# Side-chain substitutions at a modelled nanobody interface with YpbS

The target was YpbS, a protein from the Bacillaceae, and the sequence used may represent only one domain of it.

Target sequence: MSVHQAISEHSKNQHQIVSQFVGLEQERERAIAEALHLCQNEQFFSVEDINKITKEMNALAQKGIVPARQYVTVEMVKDYANKVNSKK

The binder was a nanobody (VHH) of 123 residues, numbered sequentially along its chain and not by an antibody convention.

Starting design: QVQLVESGGGLVQAGGSLRLSCTASGRTSSINIMAWFRQAPGKERDRVSAIDLRGGSTWYHDSVKGRFTISRDNAKNTVYLQMNSLKPEDTAVYYCAASTSYYVLSEDSFDYWGQGTQVTVSS

Predicted complex (target, then binder):
């Protein structure tokens, strides 16, 4: 494998990791918004779907070019819902 | 100081039905939610269904919607899971759980757990 091939393959790999991260970030944002909506409307919600995505993102972060994300707790969702309701 | 006792598990052929029961005893007035979880071999425990004991609102995992029905008998402190059209992938240990929280389905929010009852669906 030539030096030029190795550099080109490294660039491709980094691009694939970043692309996966962006997709997972969008899914995670959607899951957070859904949990918040359910919480605000006193409907059943969980953080498990959010944190399944977070776990996947943190596995990508082990490769070193994308950030880790904090796991979301039930208390974080409740706290955010209370702040939004009090501003209405 | 809440005890949960499950019953009704067993072996059934695909397409068949079972009804699980979970009876709560002790200081049950603080419980707001009862739920069923299940854990298949080699998998993480996951949510199946839940019921809000105050208002009667229900929740179902997408994999069981239309086949499973959760219900309650408040006089007996009992919830039921009617499982119809059973599939081999429904094979698992089913756990009853109870929470003092409102509307929260996350496993960590459930304070009381039953011992589990085995459901095996053969093809």
């Amino acid at each position: 494998m030539s030096v030029h091939q190795a550099i080109s393959e490294h660039s491709k790999n980094q691009h694939q990791i970043v692309s996966q991260f962006v997709g997972l970030e969008q899914e995670r944002e959607r899951a957070i918004a859904e949990a918040l909506h359910l919480c605000q409307n006193e409907q059943f919600f969980s953080v498990e779907d959010i944190n399944k995505i977070t776990k996947e993102m943190n596995a990508l972060a082990q490769k070193g070019i994308v950030p880790a994300r904090q796991y979301v707790t039930v208390e974080m969702v409740k706290d955010y819902a209370n702040k939004v309701n009090s501003k209405k | 100081q809440v005890q949960l006792v499950e019953s009704g598990g067993g072996l059934v052929q695909a397409g068949g039905s079972l009804r699980l029961s979970c009876t709560a005893s002790g200081r049950t007035s603080s419980i707001n939610i009862m739920a069923w979880f299940r854990q298949a071999p080699g998998k993480e425990r996951d949510r199946v269904s839940a019921i809000d004991l105050r208002g009667g609102s229900t929740w179902y995992h997408d994999s069981v919607k239309g086949r499973f029905t959760i219900s309650r008998d408040n006089a007996k402190n009992t919830v039921y899971l009617q499982m119809n059209s059973l599939k081999p992938e429904d094979t698992a240990v089913y756990y009853c759980a109870a929470s003092t929280s409102y509307y929260v389905l996350s496993e960590d929010s459930f304070d009381y757990w039953g011992q589990g009852t085995q459901v095996t669906v053969s093809s």

The site comprised the target's loop residues Glu42, Gln43, Phe44, Phe45 and Ser46, together with the helical residues Val47, Glu48 and Val74. All structures and effects described here were computed, and none was confirmed by experiment. Each trial mutated the binder and compared the variant with the reference, meaning the best design up to that point.

## CDR2 and CDR3 along the target loop

Trial 1 introduced p.Tyr103Ser/p.Leu105Thr in CDR3. Tyr103 had lain against target Glu42, Gln43 and Phe44, Leu105 had rested on Phe44, and both had formed backbone hydrogen bonds with target Phe45. According to the model, the pair probably impaired recognition of the target. The variant could not be placed reliably. Serine and threonine retain the backbone groups but offer much less nonpolar surface, which may have left the target's phenylalanine poorly covered.

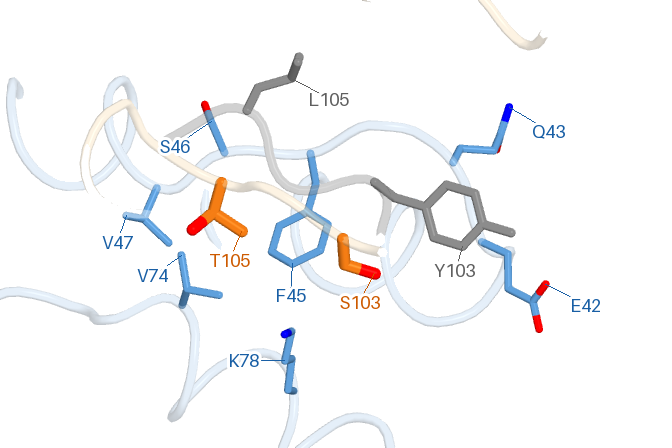
Close-up of p.Tyr103Ser/p.Leu105Thr laid onto the earlier pose near target Glu42, Gln43 and Phe45, with old side chains in gray, new ones in orange and target residues in blue. Throughout, dashed lines are the polar contacts of just the one model drawn; a bond that most other predictions lack is treated as absent in the text.

Trial 2 combined p.Asp52Glu/p.Ser109Lys. Asp52, in CDR2, had contacted target Phe44, while Ser109, in CDR3, had only grazed target Val74. Given these mutations, binding was expected to diminish. No dependable arrangement of the complex emerged. Both substitutions put a longer, charged side chain near a hydrophobic target residue, and either could have been responsible.

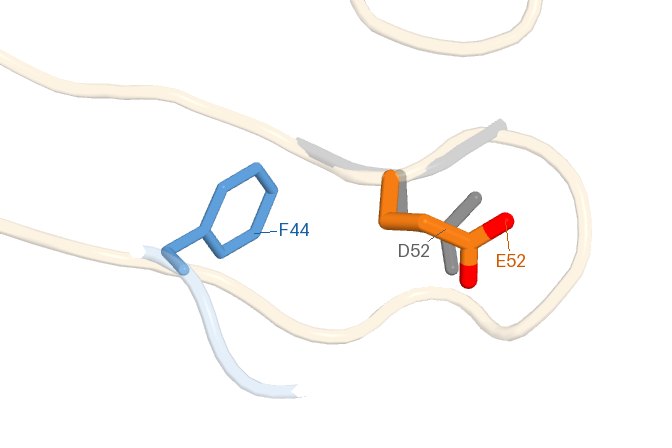
Close-up of p.Asp52Glu laid onto the earlier pose, with target Phe44.

Trial 3 made p.Ser57Gln/p.Ser106Asn. Ser57, in CDR2, had been at the fringe of target Phe44, and Ser106, in CDR3, had lightly brushed target residues 45 to 48 and Val74. The prediction amounted to a gain for binding, and the variant became the reference. Gln57 lay against Phe44 and hydrogen-bonded to the target backbone at Glu42 and Phe44. Asn106 met target Ser46 and bonded to the backbone of Val47, while a close approach between binder Asp46 and the like-charged target Glu48 disappeared. The longer amides plausibly reached backbone groups that the serines could not, although their contributions were not separated.

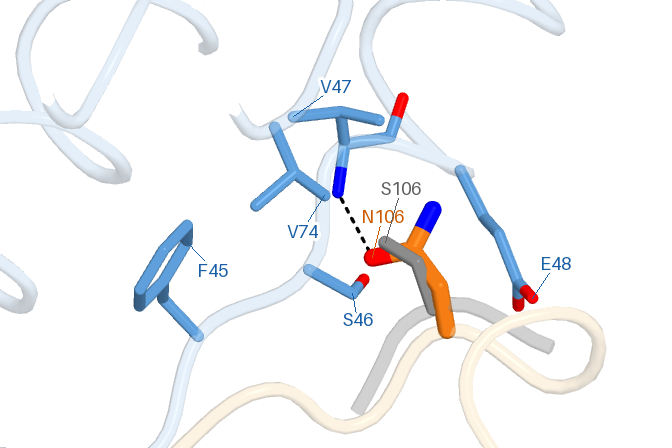
Close-up of p.Ser106Asn with target Phe45, Ser46, Val47, Glu48 and Val74.

Trial 4 applied p.Ala50Ile/p.Glu107Lys. Ala50, in CDR2, had sat against target Phe44, and Glu107, in CDR3, had used its backbone to hydrogen-bond with target Glu48. The modelled interaction suffered greatly, and the binder's position became uncertain. A lysine near Glu48 might appear favorable on charge alone, so one possible explanation was that the branched isoleucine crowded Phe44 where alanine had fitted.

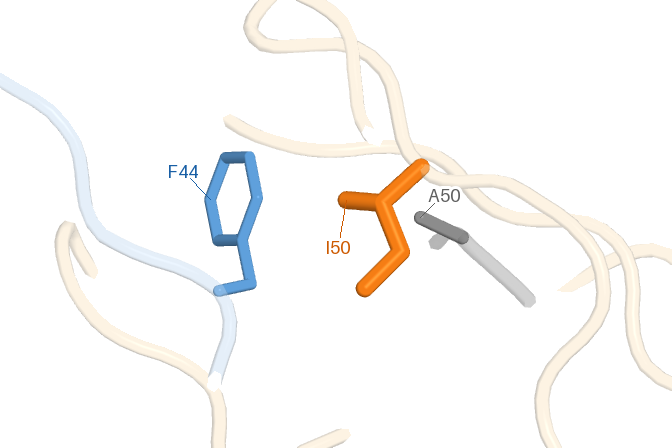
Close-up of p.Ala50Ile with target Phe44.

Trial 5 tested p.Gln57Ser/p.Tyr103Gln, replacing the glutamine bonded to the backbone of target Glu42 and Phe44 and the tyrosine lying along residues 42 to 44. Predicted binding dropped sharply, and no trustworthy complex was obtained. The likely cause was the simultaneous removal of a polar anchor and an aromatic surface from the same target loop.

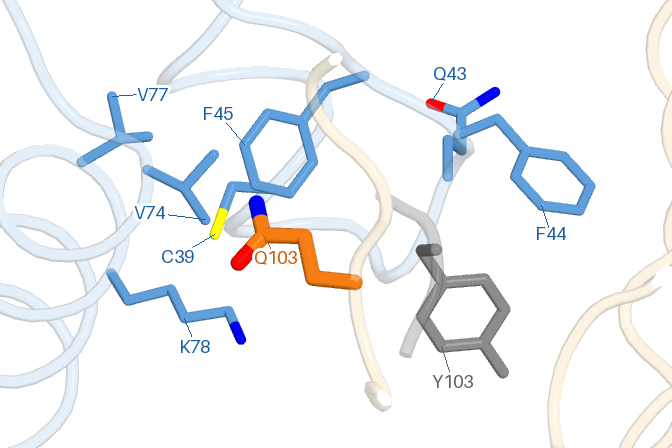
Close-up of p.Tyr103Gln laid onto the earlier pose, with target Gln43, Phe44, Phe45 and Val74 among the residues drawn.

## The ring and backbone around target Phe44

Trial 6 introduced p.Tyr103Lys/p.Leu105Phe at the two CDR3 positions that flanked target Phe44 and paired with the backbone of Phe45. In the model, recognition was probably weakened. The binder shifted, so that Lys103 contacted target Leu38 and Phe44 and paired with the backbone of Phe44. Phe105 lay along target residues 42 to 44, with a backbone hydrogen bond to Gln43. A ring at position 105 apparently did not make up for the one removed from 103.

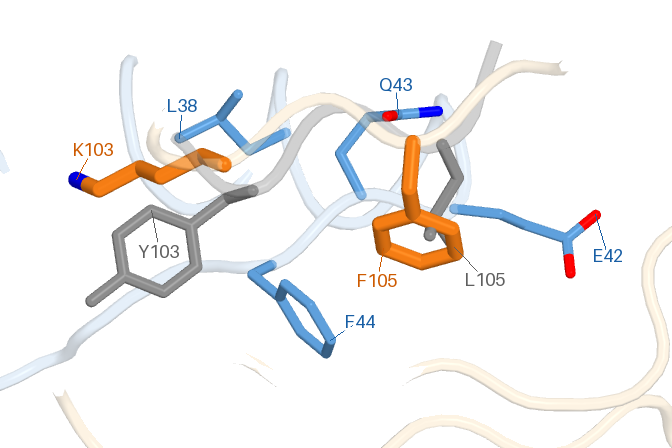
Close-up of p.Tyr103Lys/p.Leu105Phe with the old binder laid onto the new pose, showing target Leu38, Glu42, Gln43 and Phe44.

Trial 7 combined p.Ile33Pro/p.Asn106Phe. Ile33, in CDR1, had touched target Phe44, and Asn106 had contacted target Ser46 and the backbone of Val47. With this pair, the model anticipated greatly diminished binding and found no convincing placement. Phenylalanine could not supply the amide's hydrogen bond, and proline may have distorted the backbone beside Phe44.

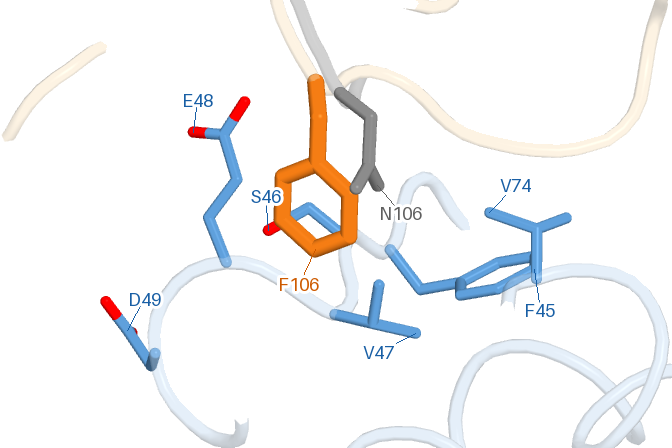
Close-up of p.Asn106Phe laid onto the earlier pose, with target Ser46, Val47 and Glu48 among the residues drawn.

Trial 8 made p.Asp52Asn/p.Gln57Ser in CDR2. Both original residues had contacted target Phe44, and Gln57 had also bonded to the loop's backbone. The computed result was a large loss for binding, with the complex left poorly defined. Both variants that restored Ser57 had thus fared badly, suggesting that the glutamine's reach mattered, although each carried a second mutation.

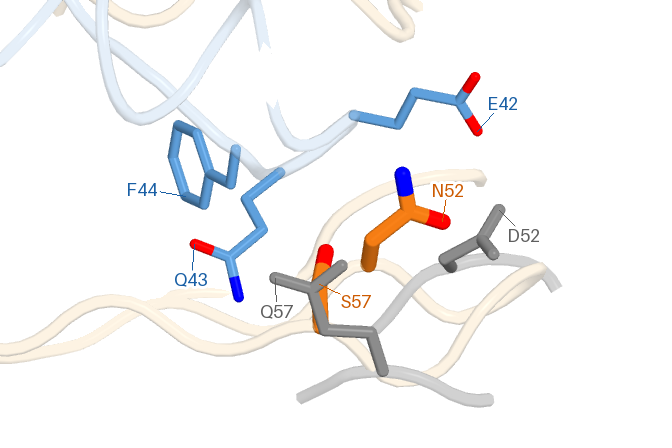
Close-up of p.Asp52Asn/p.Gln57Ser with target Glu42, Gln43 and Phe44.

Trial 9 applied p.Tyr103Lys/p.Asn106His/p.Glu107Asp. These CDR3 residues had spanned the site, with Tyr103 along target residues 42 to 45, Asn106 at Ser46 and Val47, and Glu107 at Glu48. The predicted interaction suffered severely, and no binding mode could be assigned. Losing the tyrosine and the asparagine together may have loosened both ends of this contact.

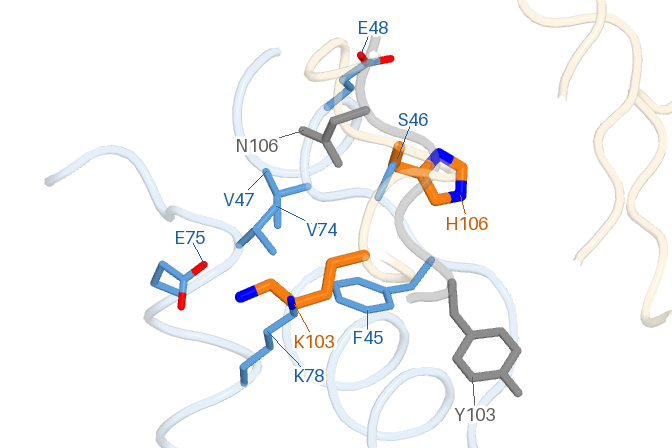
Close-up of p.Tyr103Lys/p.Asn106His laid onto the earlier pose, with target Phe45, Ser46, Val47 and Glu48 among the residues drawn.

## The CDR3 segment and its neighbors

Trial 10 tested p.Tyr102Lys/p.Val104Asn. Tyr102 had made no persistent contact, whereas Val104 had lain against target Phe45 and Val74. Binding rose in the prediction, and this variant became the reference. Lys102 only skimmed target Phe44 and Asn104 only skimmed Gln43, so their contacts did not explain the gain. The surrounding interface also differed, as Tyr103 now paired with the backbone of target Phe44 instead of Phe45.

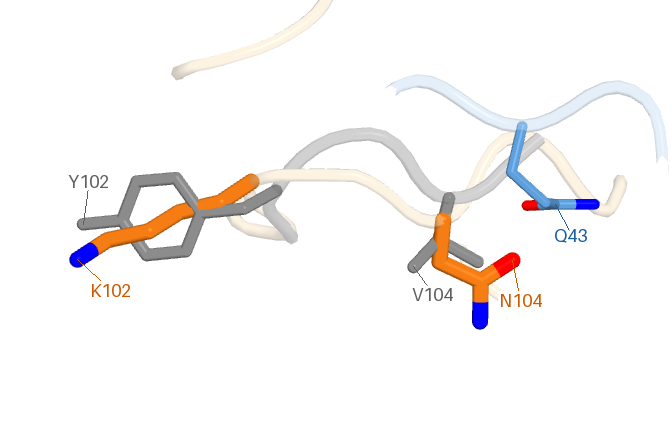
Close-up of p.Tyr102Lys/p.Val104Asn with the old binder laid onto the new pose, showing target Gln43.

Trial 11 introduced p.Thr100Lys/p.Glu107Arg at two CDR3 positions that had no lasting target contact in this reference. The model indicated that recognition was probably left intact, and the reference was retained. Neither new residue engaged the target, which presumably explained why even a charge reversal was tolerated in this pose.

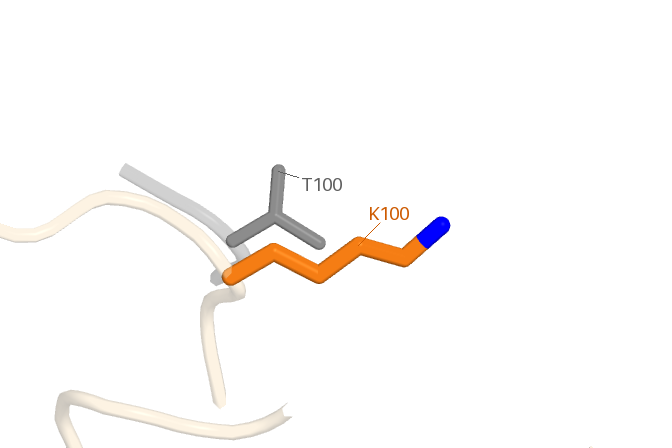
Close-up of p.Thr100Lys, with no target residue near enough to be drawn.

Trial 12 combined p.Trp59Asn/p.Tyr103Ile. Trp59, in CDR2, had hydrogen-bonded to target Glu42 and lain against Glu42 and Phe44, while Tyr103 had covered target Phe44, Phe45 and Ser46. Given this pair, weaker binding was expected. Asn59 kept the hydrogen bond and the Phe44 contact but no longer rested on Glu42. Ile103 kept the backbone pairing and touched target Leu38 and Phe44, but not Phe45 or Ser46. Since the hydrogen bonds survived, the cost probably lay in the reduced surface of the two side chains.

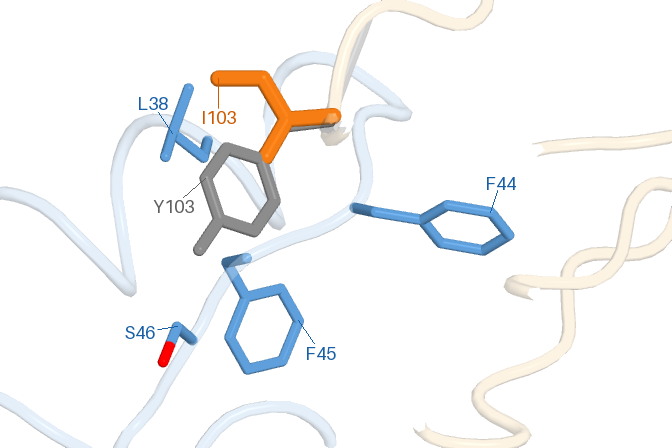
Close-up of p.Tyr103Ile with target Leu38, Phe44, Phe45 and Ser46.

Trial 13 made p.Asn104Glu/p.Leu105Asp. Asn104 had been marginally in contact with target Gln43, whereas Leu105 had lain against Gln43 and Phe44 and formed a backbone hydrogen bond to Gln43. The prediction was a major loss for binding, and the binder could not be located with any certainty. Two adjacent carboxylates were probably ill suited to an aromatic ring near target Glu42, since they would be costly to bury and could be repelled.

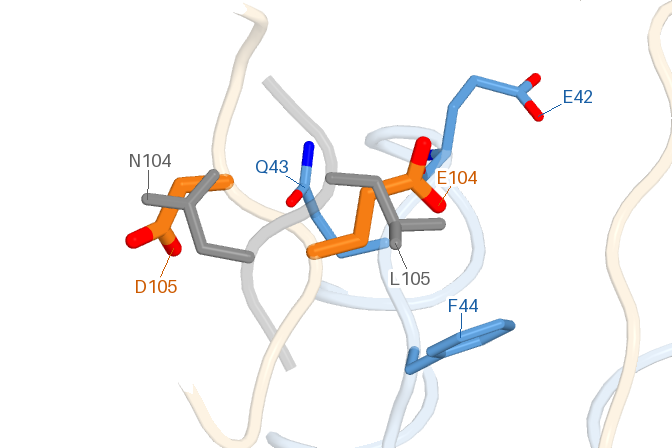
Close-up of p.Asn104Glu/p.Leu105Asp laid onto the earlier pose, with target Glu42, Gln43 and Phe44.

## The CDR2 flank of the site

Trial 14 applied p.Ile51Tyr/p.Tyr103Gly/p.Asn104Ser. Ile51, in CDR2, had grazed target Phe44, Asn104 had grazed Gln43, and Tyr103 had covered target residues 44 to 46. The computed interaction suffered. Tyr51 and Ser104 remained peripheral, while Gly103 kept only the backbone pairing with Phe44. This suggested that the pairing could not substitute for the tyrosine's side-chain contacts, although the other mutations may have contributed.

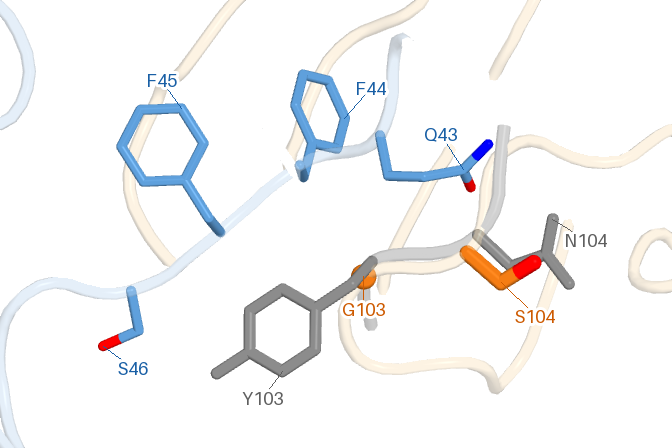
Close-up of p.Tyr103Gly/p.Asn104Ser with target Gln43, Phe44, Phe45 and Ser46.

Trial 15 tested p.Trp59Gly/p.Asn106Leu. Trp59 had engaged target Glu42 and Phe44, and Asn106 had, in this reference, hydrogen-bonded to target Gln43. Modelled binding fell steeply, leaving no credible pose. Glycine removed the entire indole and leucine had no polar group, so the variant probably lost both nonpolar cover and hydrogen bonds.

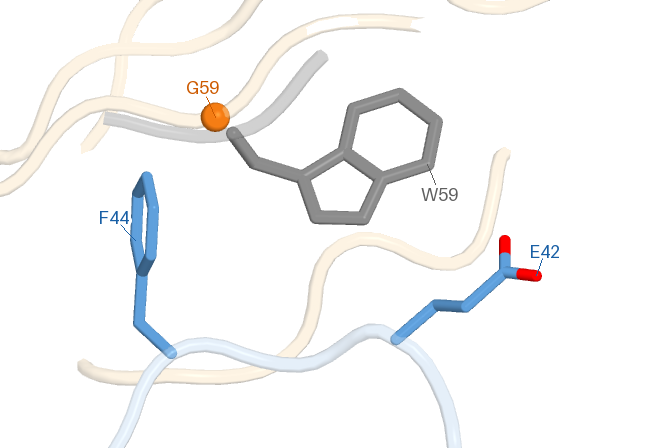
Close-up of p.Trp59Gly with target Glu42 and Phe44.

Trial 16 introduced p.Ile51Trp/p.Asn104Gly, replacing residues that had only brushed target Phe44 and Gln43, respectively. According to the model, recognition was probably much impaired. The new residues made the same faint contacts, which therefore did not explain the result. An indirect effect of tryptophan's bulk or glycine's flexibility on the binder's loops was possible.

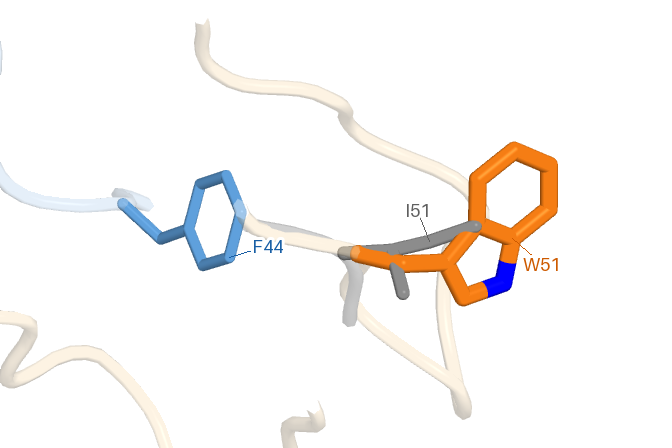
Close-up of p.Ile51Trp with target Phe44.

Trial 17 combined p.Asp52Gln/p.Gly55Asp/p.Ser101Ala. Asp52 had contacted target Phe44, while Gly55 in CDR2 and Ser101 in CDR3 had made no consistent contact. With these mutations, the model expected improved binding, and the variant became the reference. Gln52 stayed against Phe44, Asp55 just reached target Glu42, and Ala101 remained clear of the target.

The pose also shifted. Binder Arg47 exchanged a hydrogen bond to the backbone of target Glu42 for a salt bridge with Glu48. Gln57 left target Val74 and the Phe45 backbone to contact Gln43 and bond to the Glu42 backbone. A long, neutral side chain at position 52 may have suited the ring better than a carboxylate, but no variant isolated that mutation.

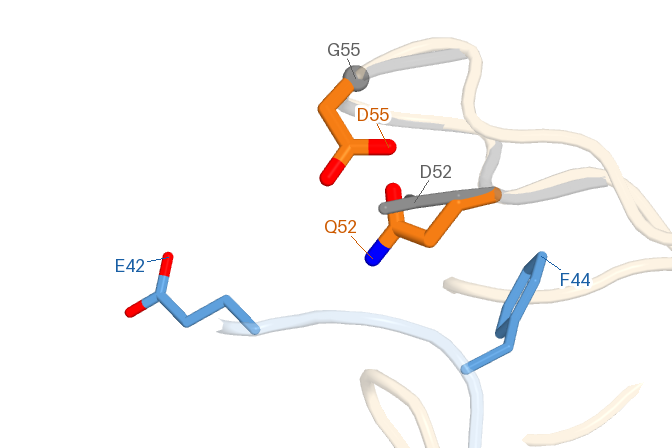
Close-up of p.Asp52Gln/p.Gly55Asp with the old binder laid onto the new pose, showing target Glu42 and Phe44.

## The interface as a whole

The best design overall was that of trial 17, carrying p.Asp52Gln/p.Gly55Asp/p.Ser57Gln/p.Ser101Ala/p.Tyr102Lys/p.Val104Asn/p.Ser106Asn. It was predicted to bind far better than the starting design, although its interface was modelled with only moderate confidence.

Final design: QVQLVESGGGLVQAGGSLRLSCTASGRTSSINIMAWFRQAPGKERDRVSAIQLRDGQTWYHDSVKGRFTISRDNAKNTVYLQMNSLKPEDTAVYYCAASTAKYNLNEDSFDYWGQGTQVTVSS

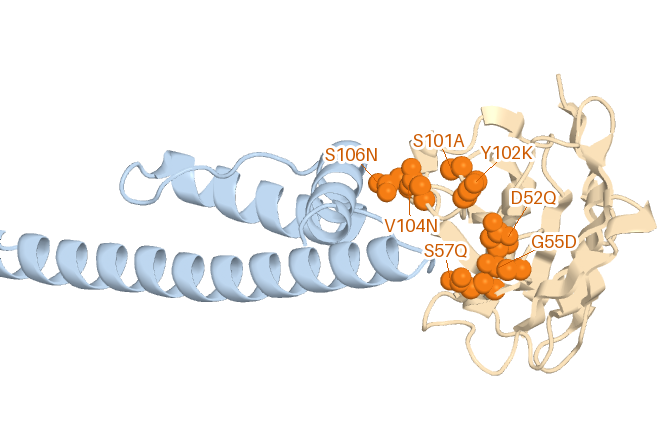
The whole final complex, with the target in pale blue, the binder in pale orange and side chains that differ from the start as orange spheres.

The predictions favored a binder that enclosed target Phe44, here with Ile33, Ala50, Gln52, Gln57, Trp59, Tyr103 and Leu105. Large aromatics at 59 and 103, aliphatic side chains at 33 and 105, and a small residue at 50 appeared to suit this enclosure. Every variant that replaced Tyr103 fared worse, though always with other mutations present.

They also favored hydrogen bonds to the target's backbone. In the final design, the main chain of Tyr103 and Leu105 paired with target Phe45, and the neutral amides of Gln57 and Asn106 reached target Glu42, Phe44 and Val47. Asn104 lay against target Phe45 and Val74, while target Glu48 was held by binder Arg47 and the backbone of Glu107.

With the caution that mutations were always tested in combination, the predictions argued against shortening residue 57, removing the rings at 59 or 103, and replacing the amide at 106. They likewise disfavored added bulk at 50 or 51, proline at 33, and paired acidic residues at 104 and 105.